Side-chain substitutions in a nanobody directed at a DUF177 protein

The target is a DUF177 domain-containing protein from Verrucomicrobiota: MKKHLVIDLASLPEEGKSFAGELSQEIFDLPEGDAQPVGPLVYDLWVQRFSSELLLTGTLSAPFEFTCVRTLHPFVQTIHLEGAAVSVEIGREGELDVTEGLREEVLINFPVDPRCEEGDVPQKCEIDSRYLSVDKVPEDGLPTPPRAGSDDRWSALDKLKDQKDQL

The starting nanobody, numbered sequentially rather than by an antibody scheme, is: QVQLQESGGGLVQAGGSLRLSCAGSGRGFEYYDLAWFRQAPGKEREFVSSITAIDGVTVYRDSVKGRFTIARDNAANAVYLQMNSLKPEDTAVYYCAALLERIERVYWGQGTQVTVSS

Co-folded model of the target and the binder:
């Protein structure tokens, strides 16, 4: 898996160009006590030269393991930016490495106080919360988990099989 | 990034058994849904079995149900496929796959050959 997204300026059309792919989770290189990536940075960007900068707009998505501030248990939350906008200054060279700009954009969007209720698998948060002696989150709100997991998973596997022929 | 490496394939007589292993690497393997696929020569890759990350729910292709068992071991970063009562039509390259649903990306191993002779 690649660790750099490098844009060749000479081959970049004036109107811009689409770039989609992944960057290795190693690009985040976070201290051991911090959140840690559990998958790659997935990007789908329109890249266009604007003045002395490259402007990259589109989506960025990367999953991280956080520690919940309330339960102190680990959980996964995907940081997903639907309207990312990243600017990288163009230097003297004919190509530009935009990796650090993408990394920083994801990091600046981390939750300040990570809470497992907002994570990818809130069902686990409900389990982890059972030992707390606070006024409980209403239990009737819990049925969300069964409808979130299985159908999406099956659709992804079916679509992959149907669309790609040989992934 | 998760990386996957299959092992345990080989030649076996019809009616025999094999156990495939898939070793995962990278942080967060326990958060991935896992599956086995297979591809016979000249045919499309097809689903064999899957196991979810959240609650360990398993699914099997009808033609292998009752003969194959998928299991995961998160402590070992591994998923297994126990294949019993093997038939010649089970001959294929078997692939391990890992999925994080929220990013909708599937990661594949390199494959391991299983050959079932009469």
């Amino acid at each position: 898996m690649k660790k750099h997204l490098v844009i060749d300026l000479a081959s970049l059309p004036e109107e811009g160009k689409s770039f989609a792919g992944e960057l290795s989770q190693e690009i985040f290189d976070l201290p051991e006590g911090d959140a840690q990536p559990v998958g790659p940075l997935v990007y789908d960007l329109w890249v266009q030269r604007f003045s002395s900068e490259l402007l990259l707009t589109g989506t960025l998505s990367a999953p991280f393991e956080f520690t919940c501030v309330r339960t102190l248990h680990p959980f996964v939350q995907t940081i997903h930016l639907e309207g990312a906008a990243v600017s990288v200054e163009i230097g003297r060279e004919g190509e530009l490495d935009v990796t650090e700009g993408l990394r920083e954009e994801v990091l600046i969007n981390f939750p300040v106080d990570p809470r497992c209720e907002e994570g990818d698998v809130p069902q686990k948060c409900e389990i982890d919360s059972r030992y707390l002696s606070v006024d409980k989150v209403p239990e009737d709100g819990l049925p969300t988990p069964p409808r979130a997991g299985s159908d999406d998973r099956w659709s992804a596997l079916d679509k992959l099989k149907d669309q790609k022929d040989q992934l | 990034q998760v990386q996957l490496q299959e092992s345990g394939g080989g030649l076996v007589q019809a009616g025999g058994s094999l156990r495939l292993s898939c070793a995962g690497s990278g942080r967060g393997f326990e958060y991935y849904d896992l599956a086995w696929f297979r591809q016979a020569p000249g045919k499309e890759r097809e689903f064999v079995s899957s196991i979810t990350a959240i609650d360990g729910v398993t699914v099997y292709r009808d033609s292998v149900k009752g003969r194959f068992t998928i299991a995961r071991d998160n402590a070992a970063n591994a998923v297994y496929l126990q294949m019993n009562s093997l038939k010649p039509e089970d001959t294929a390259v078997y692939y391990c796959a890992a999925l994080l649903e929220r990013i909708e990306r599937v990661y594949w191993g390199q494959g391991t050959q299983v050959t079932v002779s009469s």

All structures here are predicted, and every binding outcome is computed from them rather than measured.

The first step combines S50Y and V106R, and predicted affinity falls. In the parent sequence, Ser50 of CDR2 grazes the target's Trp154, while Val106 of CDR3 rests against its Leu160. A bulky ring and a charge may fit poorly beside these hydrophobic helix residues, but the variant has no reliable pose to confirm this.

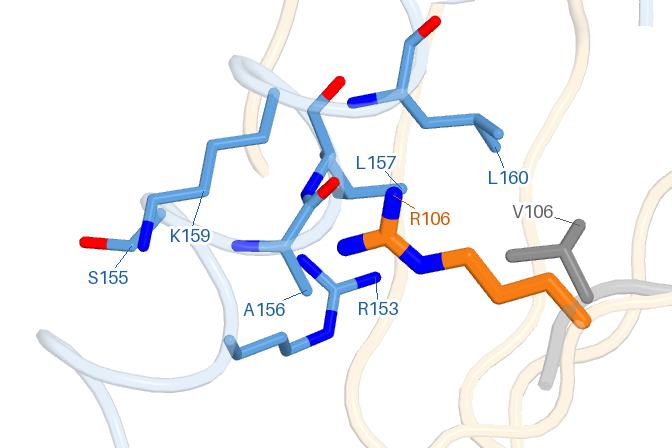
V106R overlaid on the parent pose near target Leu157, Lys159 and Leu160, with the old side chain gray, the new one orange and target residues blue. Dashes in these pictures mark polar contacts in a single prediction; the text counts only contacts that most of the models share.

With G28P and R102P, predicted affinity falls sharply. Gly28 in CDR1 lightly touches target Val38, and Arg102 in CDR3 contacts target Thr78 and forms a salt bridge with Asp120. The variant cannot be placed with confidence. Proline restricts the backbone, so either loop may lose a shape it needs.

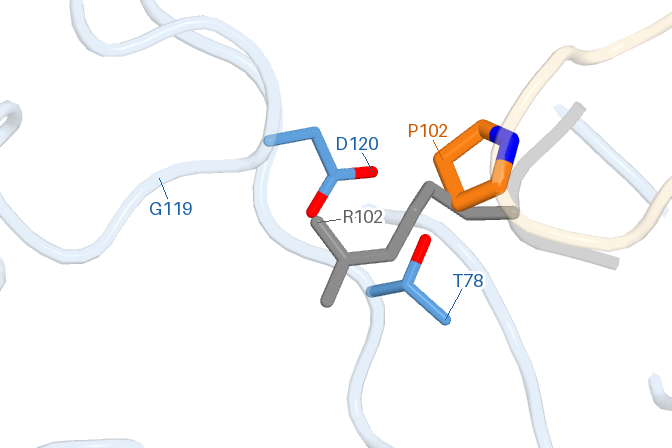
R102P overlaid on the parent pose, beside target Thr78, Gly119 and Asp120.

Pairing R27K with Y107A causes a large fall in predicted affinity. Arg27 in CDR1 lies against target Gln36 and Val38 and pairs with Glu65, while Tyr107 in CDR3 covers target Pro40 and hydrogen-bonds to Glu22. Lysine keeps the charge but not arginine's geometry, and alanine removes the ring. Either loss could matter, and no dependable pose emerges.

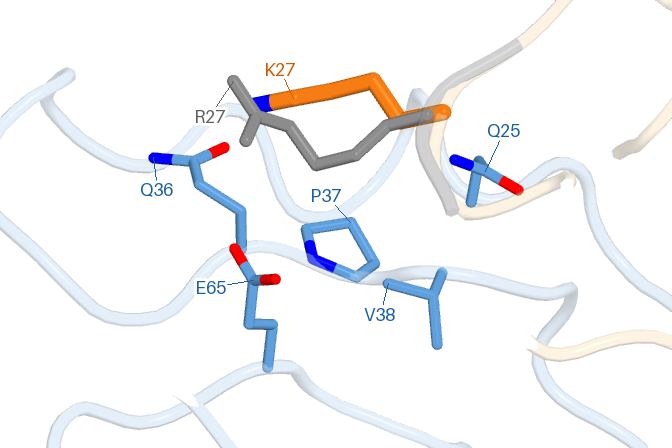
R27K superimposed on the parent pose, near target Gln36, Val38 and Glu65.

Predicted affinity drops steeply with Y32D and I51Y. Tyr32 in CDR1 hydrogen-bonds to the backbone of target Val38, whereas Ile51 in CDR2 has no consistent partner. The new contacts are uncertain, but aspartate may be too short to keep that bond, and a ring at position 51 could disturb the nanobody's own packing.

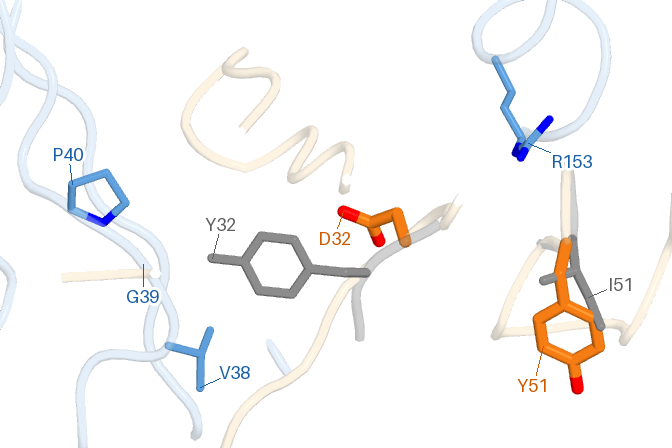
Y32D and I51Y on the parent pose, with target Val38, Gly39, Pro40 and Arg153.

G28R together with I51V also lowers predicted affinity greatly. The original residues offer only Gly28's faint contact with target Val38, and the variant's placement is unresolved, so contacts do not explain the loss. One possibility is that CDR1 depends on glycine's small size or flexibility.

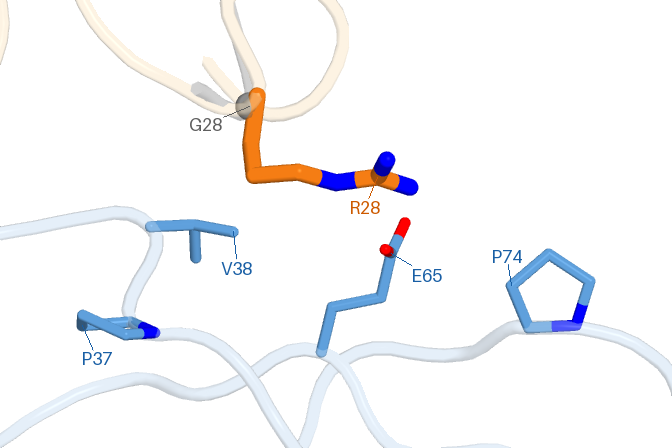
G28R overlaid on the parent pose, among target Pro37, Val38, Glu65 and Pro74.

The next step introduces Y31W and L100E, and predicted affinity falls by a wide margin. Tyr31 in CDR1 sits against target Val38, Glu65 and Val76, hydrogen-bonding to the glutamate, and Leu100 in CDR3 meets target Pro63. Without a trustworthy pose, a plausible reading is that tryptophan sacrifices a useful hydroxyl, or that glutamate brings charge to a nonpolar contact.

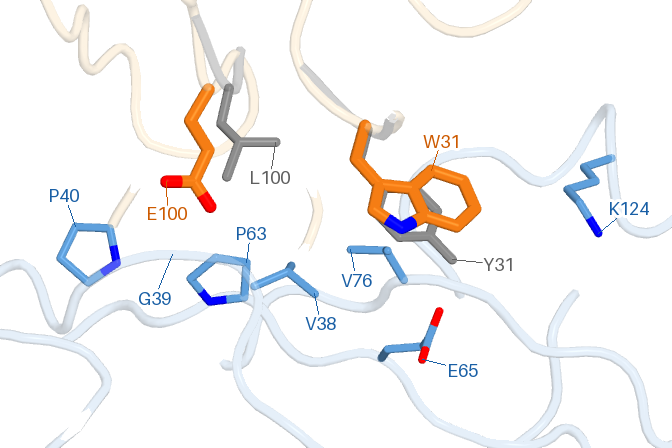
Y31W and L100E on the parent pose, near target Val38, Pro63, Glu65 and Val76.

S50D and E101Q lower predicted affinity. Ser50 and the CDR3 residue Glu101 only brush the target's Trp154 and Arg153, respectively, and the variant has no well-defined placement. Aspartate may be unwelcome beside the tryptophan ring, although its effect cannot be separated from that of neutralizing Glu101.

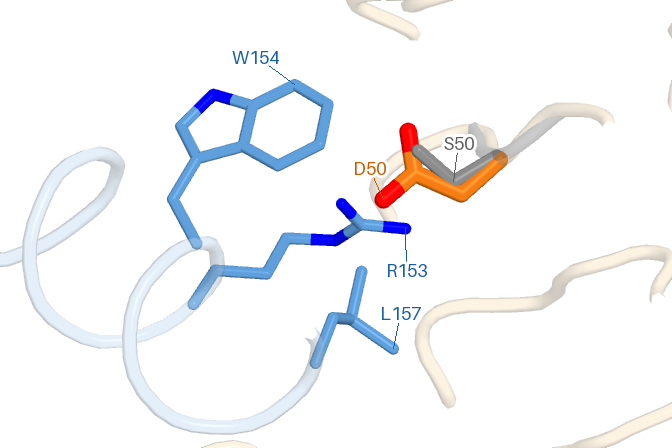
S50D superimposed on the parent pose, beside target Arg153, Trp154 and Leu157.

A fall in predicted affinity follows Y32W and I54L. Tyr32 supplies the hydrogen bond to target Val38, and Ile54 in CDR2 leans on target Val121. Both substitutions keep the broad chemical class, which suggests that exact shape or the tyrosine hydroxyl matters, though the new geometry is uncertain. The starting design remains the parent sequence.

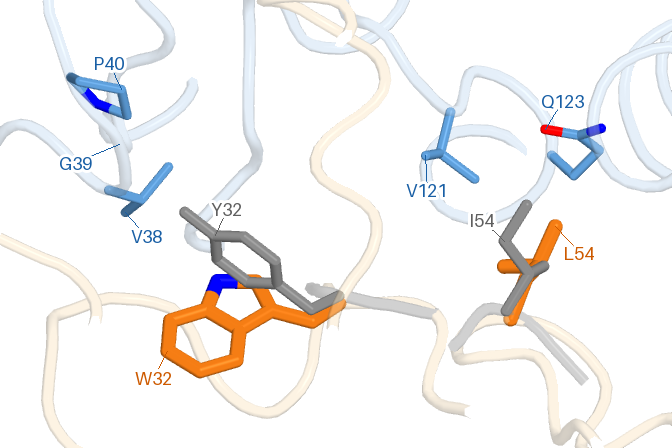
I54L and Y32W on the parent pose, with target Val38, Pro40 and Val121.

With R105Y alone, predicted affinity rises. Arg105 in CDR3 contacts target Val42 and forms a salt bridge with Glu22, whereas the tyrosine lies against target Met1, Glu22, Pro40 and Gln163. A broad ring appears to suit this mixed surface better than a charge pair does. The pose also shifts, bringing the nanobody's Tyr31, Leu99 and Ile103 against target Val121, Arg153 and Ser61, respectively. Its Gln1 leaves target Met1 and Gln25, and its Arg102 loses the salt bridge to Asp120. This variant becomes the parent sequence.

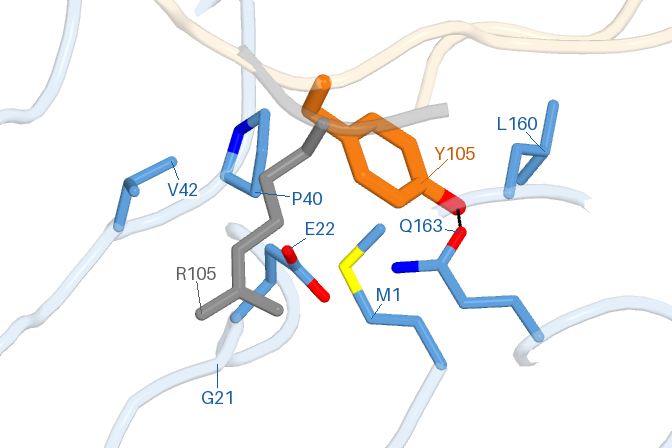
R105Y among target Met1, Glu22, Pro40, Val42 and Gln163.

At the same position, Y105L sends predicted affinity sharply down. The tyrosine spans target Met1, Glu22, Pro40 and Gln163, but leucine yields no reliable pose. Hydrophobicity alone thus seems insufficient, and the ring's flat face, reach or hydroxyl probably contributes. Tyr105 is retained.

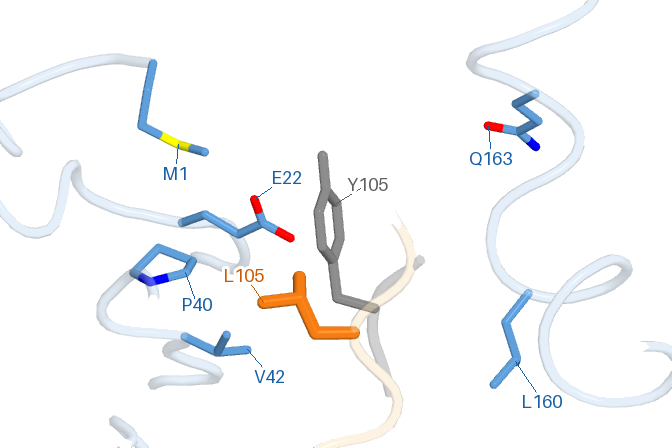
Y105L with target Met1, Glu22, Pro40 and Gln163.

R27T and G28H produce a large drop in predicted affinity. In the parent sequence, Arg27 contacts target Gln36 and pairs with Glu65, while Gly28 skims target Val38, Glu65 and Val76. The variant's contacts are unresolved, but threonine cannot form a salt bridge, and histidine may crowd the space that glycine leaves open.

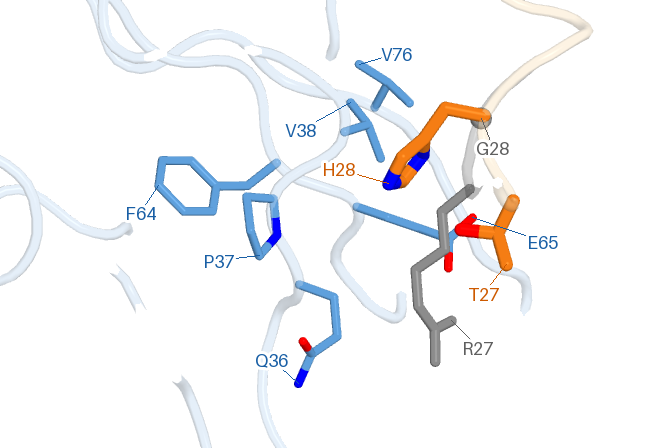
G28H and R27T overlaid on the parent pose, near target Gln36, Val38, Glu65 and Val76.

L34S and V59Q produce a large rise in predicted affinity. Position 34 in CDR1 only grazes target Trp154, as either leucine or serine. Val59 in CDR2 has no steady partner, but glutamine reaches target Asp151 and hydrogen-bonds to it. Elsewhere, the nanobody's Tyr31 trades target Phe75 and Val121 for packing and a hydrogen bond with Glu65, although its Glu30 nears that same negative charge and its Ile103 leaves target Val42. The new hydrogen bonds plausibly help, but neither substitution is tested alone. Both are carried forward.

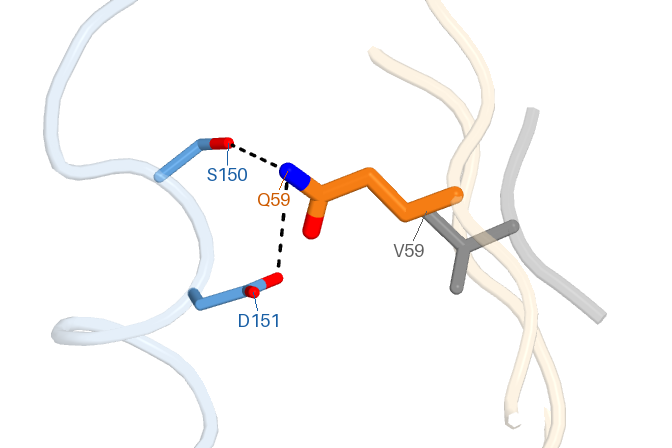
V59Q beside target Ser150 and Asp151.

Predicted affinity falls when I103M is combined with Y107F. Ile103 contacts target Ser61, Ala62, Pro63 and Thr78, whereas methionine keeps Pro63 and turns toward Pro40 and Val42. Phe107 preserves the tyrosine's contact with target Pro40 and adds Met1. The nanobody's Leu100 gains target Val38 and its Glu101 forms a salt bridge with target Arg153, but its Arg27 loses target Val38 and Glu65. These mixed exchanges point to no single cause, and neither substitution is kept.

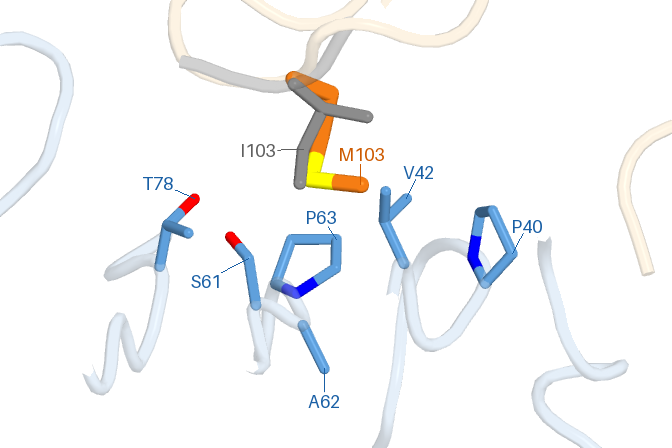
I103M among target Pro40, Val42, Ser61, Pro63 and Thr78.

T52D with E101V reduces predicted affinity. Thr52 in CDR2 rests on target Arg147, and aspartate converts this contact into a salt bridge. Glu101 lies against target Arg153, which valine scarcely reaches. The new charge pair may not repay the cost of stripping water from aspartate, though the step does not isolate this effect. The parent sequence is unchanged.

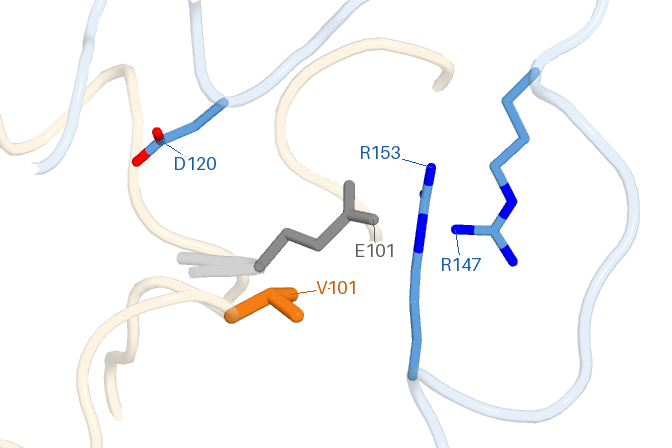
E101V with target Asp120, Arg147 and Arg153.

When E101V is instead paired with R102G, predicted affinity rises. Position 101 moves from target Arg153 to Asp120, and Gly102 keeps only a trace of arginine's contacts with target Thr78 and Asp120. The nanobody's Gln1 regains target Met1 and hydrogen-bonds to Ser24, while its Arg27 leaves target Val38. Glycine may let CDR3 settle so that valine finds a partner. Since E101V also appears in the preceding step, the opposite outcomes depend on the accompanying substitution. This pair is kept.

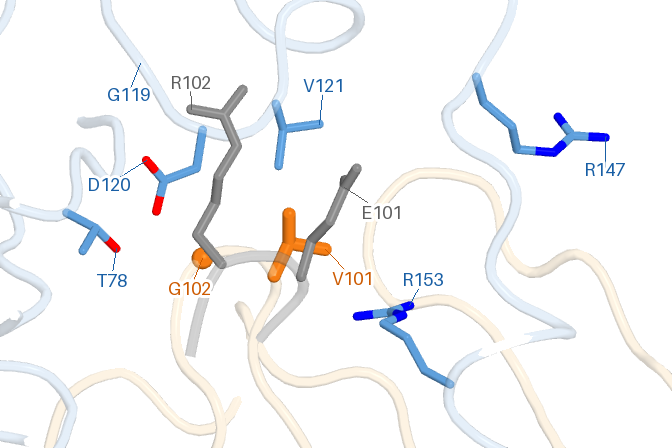
E101V and R102G near target Thr78, Asp120, Val121 and Arg153.

The best design carries L34S, V59Q, E101V, R102G and R105Y, with a confidently modelled interface and a predicted affinity far above that of the start: QVQLQESGGGLVQAGGSLRLSCAGSGRGFEYYDSAWFRQAPGKEREFVSSITAIDGVTQYRDSVKGRFTIARDNAANAVYLQMNSLKPEDTAVYYCAALLVGIEYVYWGQGTQVTVSS

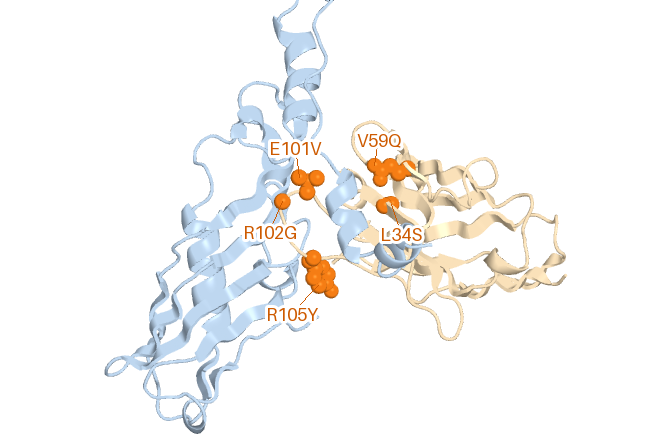
The final complex, with the target pale blue, the nanobody pale orange and side chains that differ from the start as orange spheres.

Against this target, the predictions favor tyrosines around its Val38 to Pro40 loop. On the binder, Tyr31 and Tyr32 hydrogen-bond to target Glu65 and the Val38 backbone, and Tyr105 and Tyr107 cover target Met1 and Pro40. The evidence is most direct at position 105, where tyrosine outperforms both arginine and leucine. Nearby, aliphatic Leu100 and Ile103 meet target Pro63, and Arg27 finds an acidic partner, target Glu32 in the final model.

Around the target's Trp154 and Leu157, the favored design presents nonpolar Phe37, Phe47, Leu99 and Val106 together with small Ala35 and Ser50. Its Asp33 and Asp55 pair with target Arg153 and Arg147, and its Gln59 reaches target Asp151. The predictions also favor Ser34 with Gln59, Val101 with Gly102, and keeping Gly28. They disfavor proline at binder positions 28 and 102, bulk or charge at 50, acidic residues at 52 and 100, and replacement of Arg27 or the interface tyrosines, although most of these cautions rest on paired substitutions.